Nanobody recognition of a Methylobacterium DUF6894 family protein

The target is a DUF6894 family protein from an unclassified Methylobacterium.

Target sequence: MRYFFDVHAGSLSDWDDVGIFVKDLDDAVSHATYMLAVVLGDIDRLGGDRHAVIMIRDSSGIPIATVKGHGREEPRVIFSLRR

Starting nanobody, numbered sequentially along the chain: QVQLVESGGGLVQAGGSLRLSCAASGRTISTLVIGWFRQAPGKEREIVGAINDRLRTIYYADSVRGRVTISRDYAQNTVYLQMNSLKPEDTAVYYCAAKDGIFSMKLTKPENYDYWGQGTQVTVSS

In silico complex, binder last:
């Protein structure tokens, strides 16, 4: 399955235009969680507010999950319901 | 400030292989997004492939369908584009480009890259 991973941090919005092939949504969430850790670590090194969001979009470009990071808290995963 | 120098272009027969090199200076390649682009005569510059090592992302354009591989040599601060099974349609000037946005998944658009090499010509004859 192909998923897209958008990065939002402060005023930065970076829209994924390539996507990544992963096994399923669980693997997509795991990848987004990894990306979040990298992004938060970089913000921390630059002295910024440790806050970022990774939005997961499906192959059609529709948002289906969000992985949120704030401070030193564990990431929060929020699934979107589409009906 | 980043400088990029491509090398490895040349004339090759169809079915042959070439390895292009992109030697970077000013920044380590682990802190950059590196993209390979090409421009054939009369066409717009198009993505061939890109790598964001920090975000564990490698992308290849459909037009090169399993015929190319991007690799890295951190000791030489160099990114490679290995091209196999070359076709006359692959004839173009190939460019290495870099962008500072290590968070970026926006990899395919030339206008989003900050630094560019001079290009190296690849000519594939039948």
């Amino acid at each position: 399955m192909r998923y897209f991973f958008d990065v939002h941090a402060g005023s930065l919005s970076d829209w994924d235009d390539v996507g990544i092939f992963v096994k399923d949504l669980d693997d997509a969430v795991s990848h987004a969680t990894y990306m979040l850790a990298v992004v938060l670590g970089d913000i921390d090194r630059l002295g910024g507010d440790r806050h970022a969001v990774i939005m997961i979009r499906d192959s059609s470009g529709i948002p289906i999950a969000t992985v949120k990071g704030h401070g030193r808290e564990e990431p929060r995963v929020i699934f979107s319901l589409r009906r | 400030q980043v400088q990029l120098v491509e090398s490895g272009g040349g004339l090759v027969q169809a079915g042959g292989s070439l390895r292009l090199s992109c030697a970077a200076s000013g920044r380590t390649i682990s802190t950059l997004v590196i993209g390979w682009f090409r421009q054939a005569p009369g066409k717009e510059r198009e993505i061939v492939g890109a790598i964001n090592d920090r975000l564990r992302t490698i992308y290849y354009a459909d037009s090169v369908r399993g015929r190319v591989t991007i690799s890295r040599d951190y000791a030489q601060n160099t990114v490679y584009l290995q091209m196999n099974s070359l076709k006359p349609e692959d004839t173009a000037v190939y460019y290495c480009a870099a962008k500072d946005g290590i968070f970026s998944m926006k990899l395919t658009k030339p206008e989003n890259y900050d630094y560019w090499g001079q290009g190296t010509q690849v000519t594939v004859s039948s």

All structures and binding outcomes described here are computed predictions, not measurements.

The first mutant changes I to H at position 102 and T to H at position 108, both in CDR3, and its predicted binding is far weaker than that of the starting design. Binder I102 originally rests against target D42, while T108 hydrogen bonds to target D17 through both backbone and side chain. Imidazole rings may fit these sites poorly, but the mutant has no reliable modelled pose, and neither edit can be blamed alone.

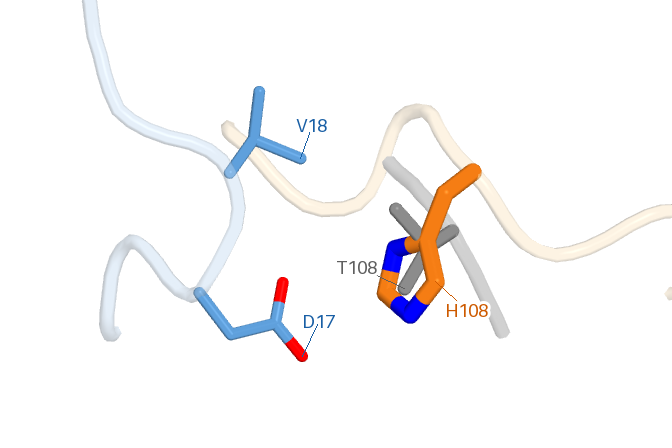
T to H at binder position 108 near target D17 and V18, with the old side chain gray, the new one orange and target residues blue. These views use one predicted model apiece and draw its polar contacts as dashes; the text goes by what most predictions agree on, which may be fewer bonds.

With R to K at position 54 in CDR2 and T to N at position 108, the next mutant shows reduced predicted binding. Binder R54 forms a salt bridge with target D42 and a backbone hydrogen bond to target Y34, despite the nearby positive charge of target R45. Lysine keeps the charge but lacks arginine's broad guanidinium group, and asparagine trades the hydroxyl at 108 for an amide. The pose is too uncertain to show which difference matters.

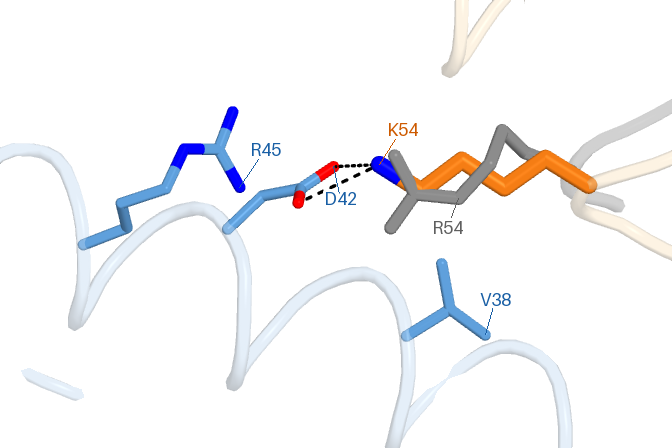
R to K at binder position 54, with target V38, D42 and R45.

When R becomes Y at position 56 in CDR2 and I becomes Y at position 102, engagement with the target likely fades. Binder R56 lies against target Y34 and hydrogen bonds to it. A tyrosine could in principle stack there, but the second tyrosine also brings a large ring to the site beside target D42. No dependable placement emerges for the pair.

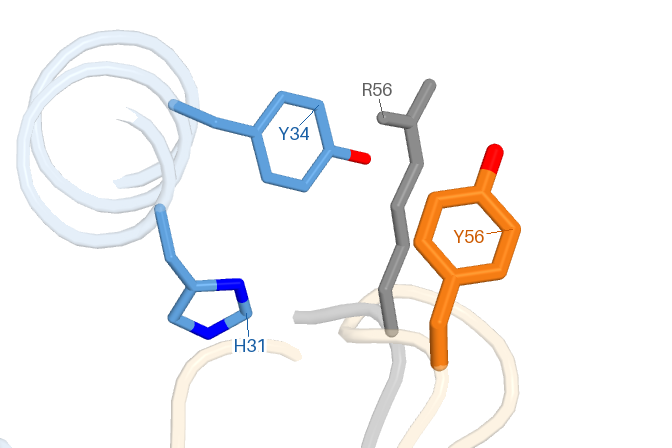
R to Y at binder position 56, with target H31 and Y34.

Predicted affinity after F to Y at position 103 and M to S at position 105, both in CDR3, stands below that of the best design so far, still the starting nanobody. Binder F103 sits against target L12, V39 and D42, and M105 against target D16, I20 and M35. Both edits add a hydroxyl to partly greasy surroundings, and serine also removes most of a side chain. Poorer hydrophobic contact is plausible, though the new pose is unresolved.

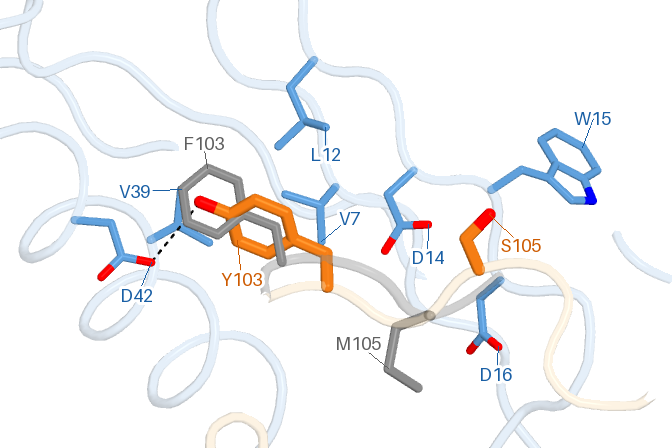
F to Y at binder position 103 and M to S at 105, with target residues including L12, D16 and V39.

Relative to the best design so far, Y to H at position 59 in CDR2 with F to R at position 103 is predicted to strongly disfavor complex formation. Binder Y59 covers target V18, and histidine offers a smaller, more polar ring. Arginine at 103 might reach a target carboxylate, but would put a charge beside target L12 and V39. Without a trustworthy pose, these remain inferences.

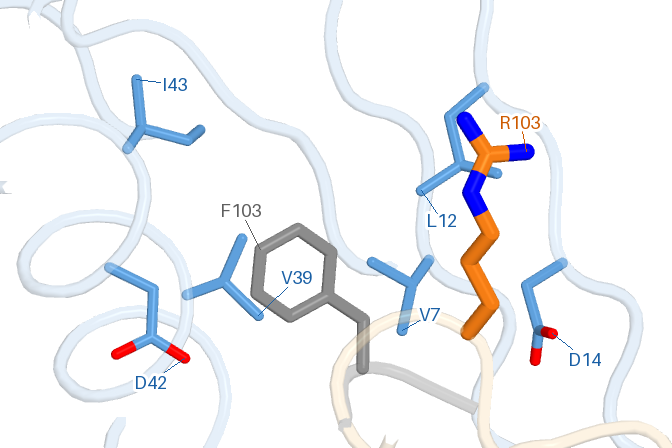
F to R at binder position 103, laid onto the earlier design's pose, with target residues including L12, V39 and D42.

The mutant with I to L at position 58 in CDR2 and T to S at position 108 is a stronger predicted binder than the best design so far. Position 58 makes no consistent target contact with either residue. Serine keeps both hydrogen bonds to target D17, giving up threonine's methyl group and its close contact with that residue.

The interface also shifts elsewhere. Binder F103 gains target I43 and L46, and framework R65 meets target F21. Binder S104 loses its hydrogen bond to target D14, while M105 loses its backbone bond with target D17 and its contact with target I20. Deeper seating of F103 may outweigh these losses, although which edit drives the shift is unknown. Both are carried forward.

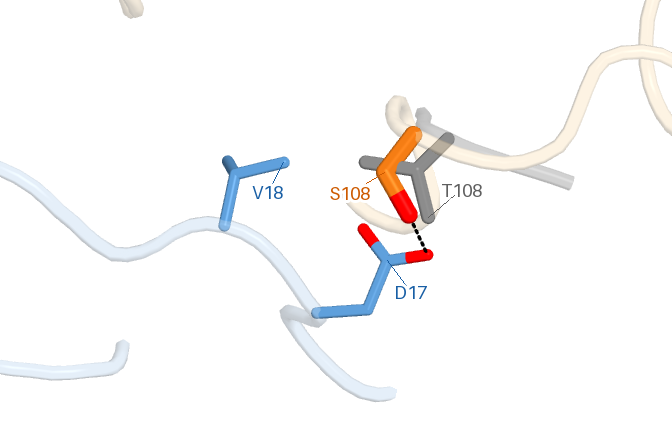
T to S at binder position 108, with target D17 and V18.

The next mutant carries K to L at position 106 and L to Y at position 107, both in CDR3, and its predicted binding is far weaker than that of the best design so far. Binder L106 touches target W15 and D17, but lacks the backbone hydrogen bond that K106 made to target D14. Y107 keeps the backbone bond to target D17 and the contact with target V18. New contacts, including a salt bridge from binder D62 to target R2, do not compensate. Removing a positive charge beside an acidic loop may contribute, as may the bulkier ring at 107.

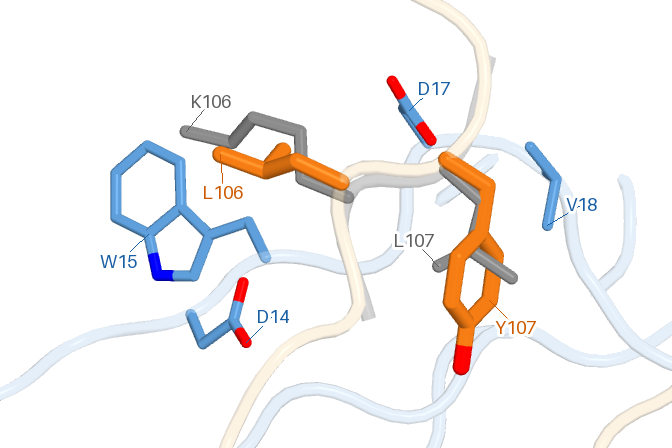
K to L at binder position 106 and L to Y at 107, with target D14, W15, D17 and V18.

Combining R to K at position 54 with Y to L at position 59 gives greatly reduced predicted binding. In the best design so far, binder R54 leans on target V38 as well as pairing with target D42, and Y59 still covers target V18. The mutant cannot be placed with confidence. Lysine at 54 has now appeared in two weaker mutants, suggesting that charge alone may be insufficient, but each had a second edit.

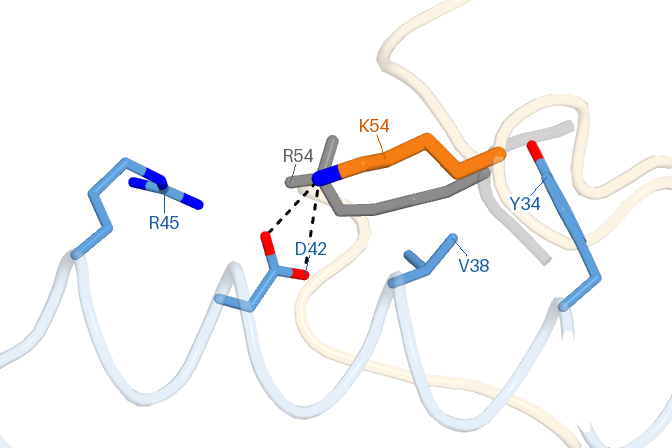
R to K at binder position 54, with target Y34, V38, D42 and R45.

With R to E at position 56 and I to P at position 102, engagement with the target likely fades sharply. Glutamate reverses the charge of the binder residue lying against target Y34. Proline replaces the side chain touching target D42 and constrains the backbone immediately before binder F103, which could misdirect that ring. No convincing pose is available to distinguish these effects.

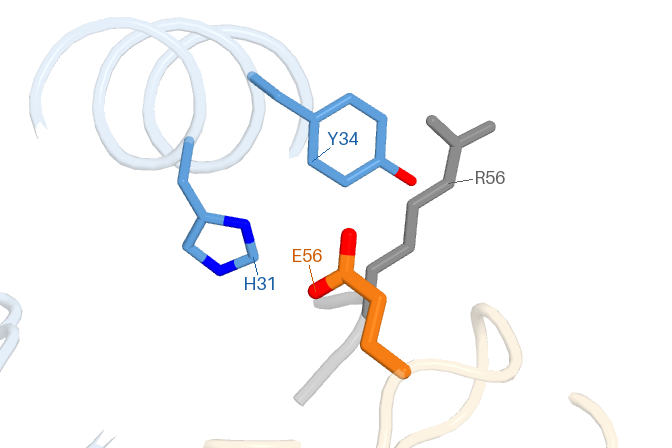
R to E at binder position 56, laid onto the earlier design's pose, with target H31 and Y34.

Predicted affinity after R to H at position 54 and L to D at position 55, both in CDR2, stands far below that of the best design so far. Histidine is short and mostly neutral, a poor substitute in a salt bridge with target D42. Aspartate puts a negative charge where binder L55 touched the hydrophobic target V38. Either could unsettle CDR2 on this helix, and the mutant's position remains undefined.

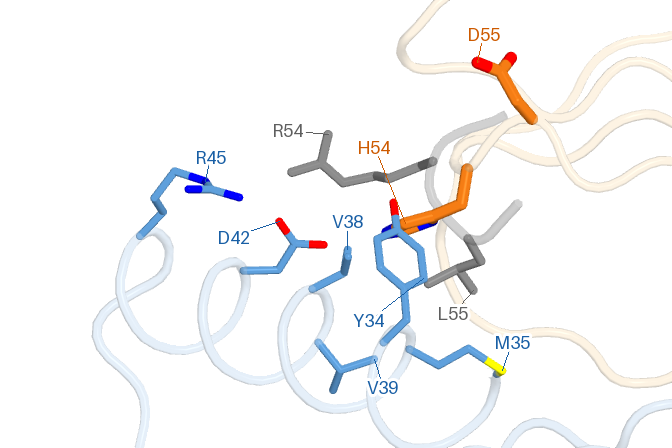
R to H at binder position 54 and L to D at 55, laid onto the earlier design's pose, with target residues including V38, D42 and R45.

Relative to the best design so far, K to R at position 106 with N to D at position 112, both in CDR3, is predicted to favor complex formation. Binder R106 retains lysine's backbone hydrogen bond to target D14 and its contact with target D17, while position 112 stays without a regular target partner. Arginine is a reasonable match for this acidic loop, but the unchanged contacts do not explain the gain. Both edits are kept.

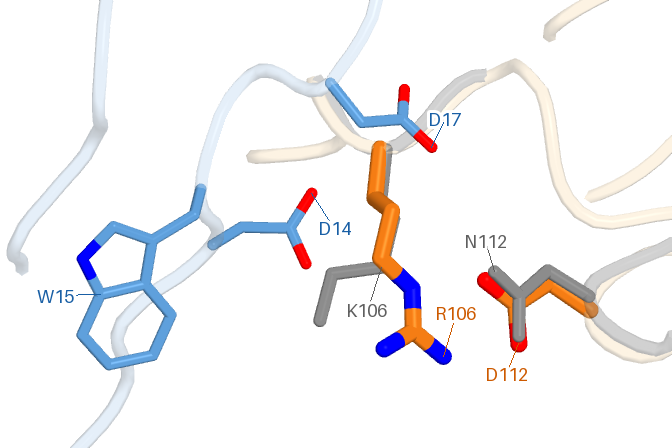
K to R at binder position 106 and N to D at 112, with target D14, W15 and D17.

The mutant with S to N at position 108 is a much weaker predicted binder than the best design so far. Binder N108 touches target V18 but loses both hydrogen bonds to target D17, and neighboring L107 loses its backbone bond to D17 too. This single edit shows that being polar is not enough. A short hydroxyl side chain, as in serine or threonine, seems to let the binder's backbone gather around D17 in a way that the larger asparagine, and perhaps histidine, does not.

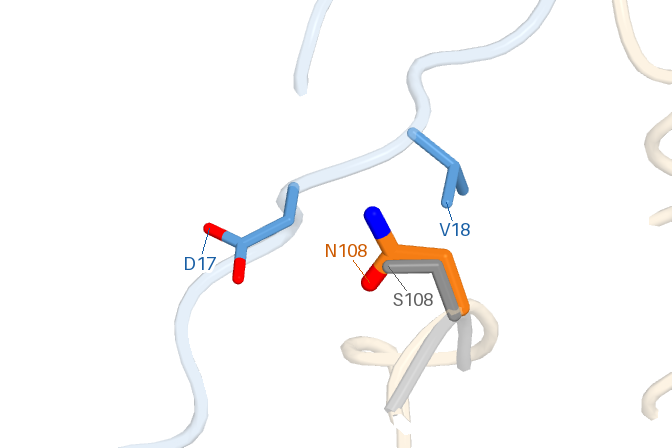
S to N at binder position 108, with target D17 and V18.

For R to N at position 56 with M to R at position 105, predicted binding is far weaker than that of the best design so far. Binder N56 still touches target Y34 but loses the hydrogen bond. R105 looks well connected, adding a salt bridge with target D16, hydrogen bonds to the backbones of target F5 and D17, and contacts with target V7 and D14. Stripping water from a charged group near target V7 and M35 may cost more than these interactions return, though the edit at 56 prevents a firm assignment.

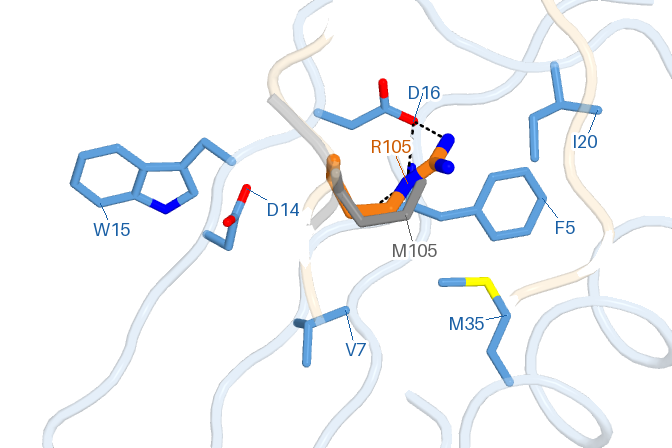
M to R at binder position 105, with target residues including F5, V7, D16 and M35.

The mutant with M to V at position 105 shows improved predicted binding. Methionine touched target D16 and M35. Valine gives up M35 but nestles against target V7, D14, W15 and D16, keeping the backbone hydrogen bond to D14. A compact, branched hydrophobic group probably fits here with less loss of freedom than flexible methionine, and without the polarity of serine or the charge of arginine. The edit is carried forward.

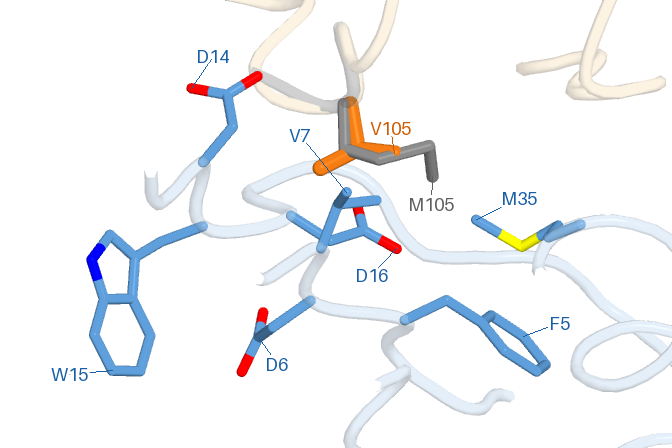
M to V at binder position 105, with target residues including V7, D14, W15 and D16.

When L becomes G at position 107, engagement with the target likely fades sharply. Binder L107 covers target V18 with its side chain and bonds to target D17 with its backbone. Glycine could still make that bond, but it removes the hydrophobic contact and loosens the loop. The mutant has no well-defined pose, and since the edit stands alone, the leucine side chain appears important.

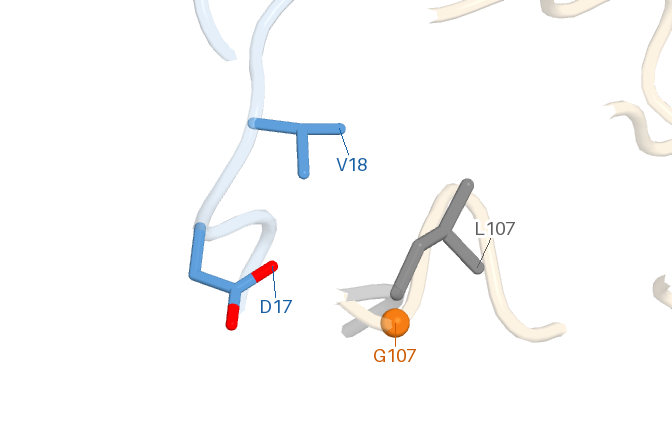
L to G at binder position 107, laid onto the earlier design's pose, with target D17 and V18.

Predicted affinity after F to Y at position 103 and L to F at position 107 stands far below that of the best design so far. Binder F103 by now touches target A9, L12, V39, D42, I43 and L46, and tyrosine loses A9 and L46. F107 preserves leucine's contacts, binder V105 loses target W15, and binder D62 gains a salt bridge with target R2. The hydroxyl may keep the ring at 103 from seating fully. However, the earlier mutant with Y107 was also much weaker, so an aromatic ring at 107 may share responsibility.

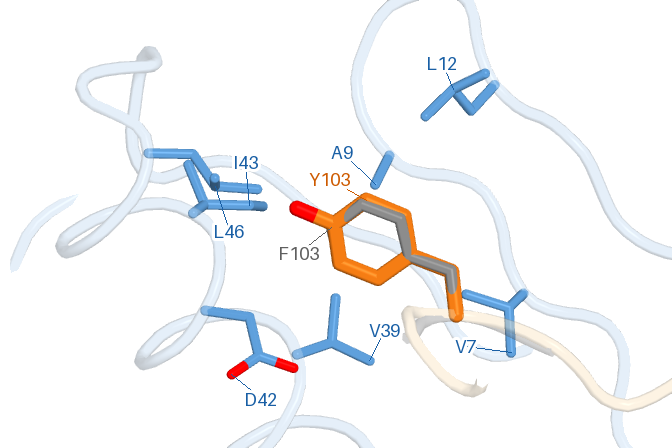
F to Y at binder position 103, with target residues including A9, L12, V39 and L46.

Relative to the best design so far, R to G at position 56 is predicted to leave complex formation essentially unaffected. Binder R56 at this stage only rests against target Y34, without its earlier hydrogen bond. Glycine merely grazes target I20, H31 and Y34, and binder R54 loses contact with target V38. The arginine at 56 therefore seems dispensable, which hints that earlier losses involving this position came from the partner edits or the particular replacements. The edit is not kept.

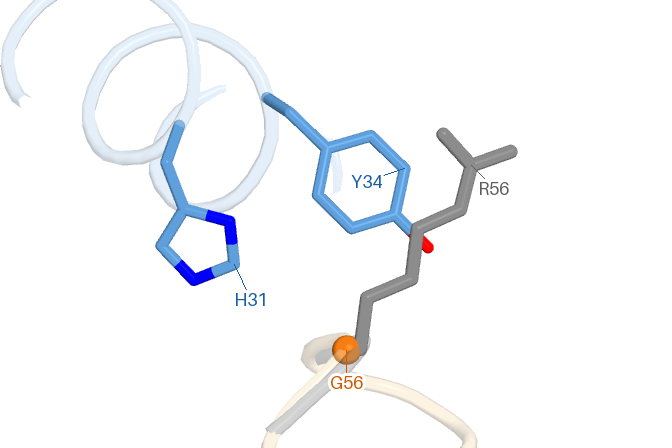
R to G at binder position 56, with target H31 and Y34.

The best design overall carries I to L at position 58, M to V at 105, K to R at 106, T to S at 108 and N to D at 112. It has a confidently modelled interface and is predicted to bind far better than the starting nanobody.

Final sequence: QVQLVESGGGLVQAGGSLRLSCAASGRTISTLVIGWFRQAPGKEREIVGAINDRLRTLYYADSVRGRVTISRDYAQNTVYLQMNSLKPEDTAVYYCAAKDGIFSVRLSKPEDYDYWGQGTQVTVSS

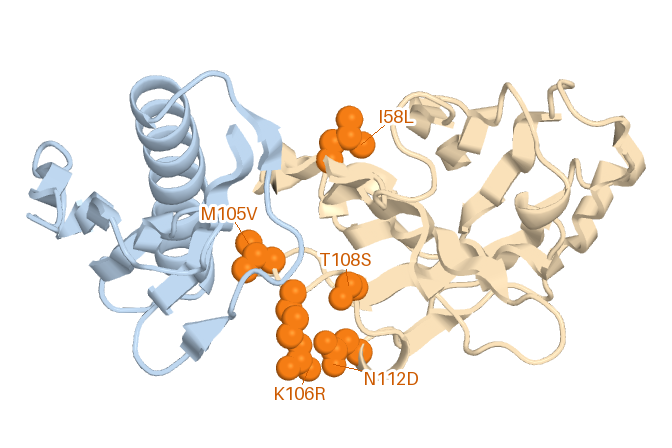
The whole final complex, with the target pale blue, the binder pale orange and side chains that differ from the start as orange spheres.

Against this target, the predictions favor a CDR3 that combines hydrophobic anchors with backbone hydrogen bonds to the acidic stretch from D14 to D17. Binder position 103 suits phenylalanine, set among target A9, L12, V39, I43 and L46, with isoleucine at 102 beside target D42. The clearest evidence, from single edits, supports compact valine at 105 near target V7 and W15, leucine at 107 over target V18, and a small hydroxyl side chain at 108 for target D17. A positive residue, preferably arginine, appears to suit 106.

In CDR2, the predictions favor retaining R54 opposite target D42, L55 against target M35 and V38, and Y59 over target V18, although these positions were only changed in pairs. Position 56 can do without its side chain. Glycine at 107 and asparagine at 108 are the clearest things to avoid, followed less certainly by polar or charged groups at 103 and 105 and aromatic rings at 107, even when a mutant gains a salt bridge.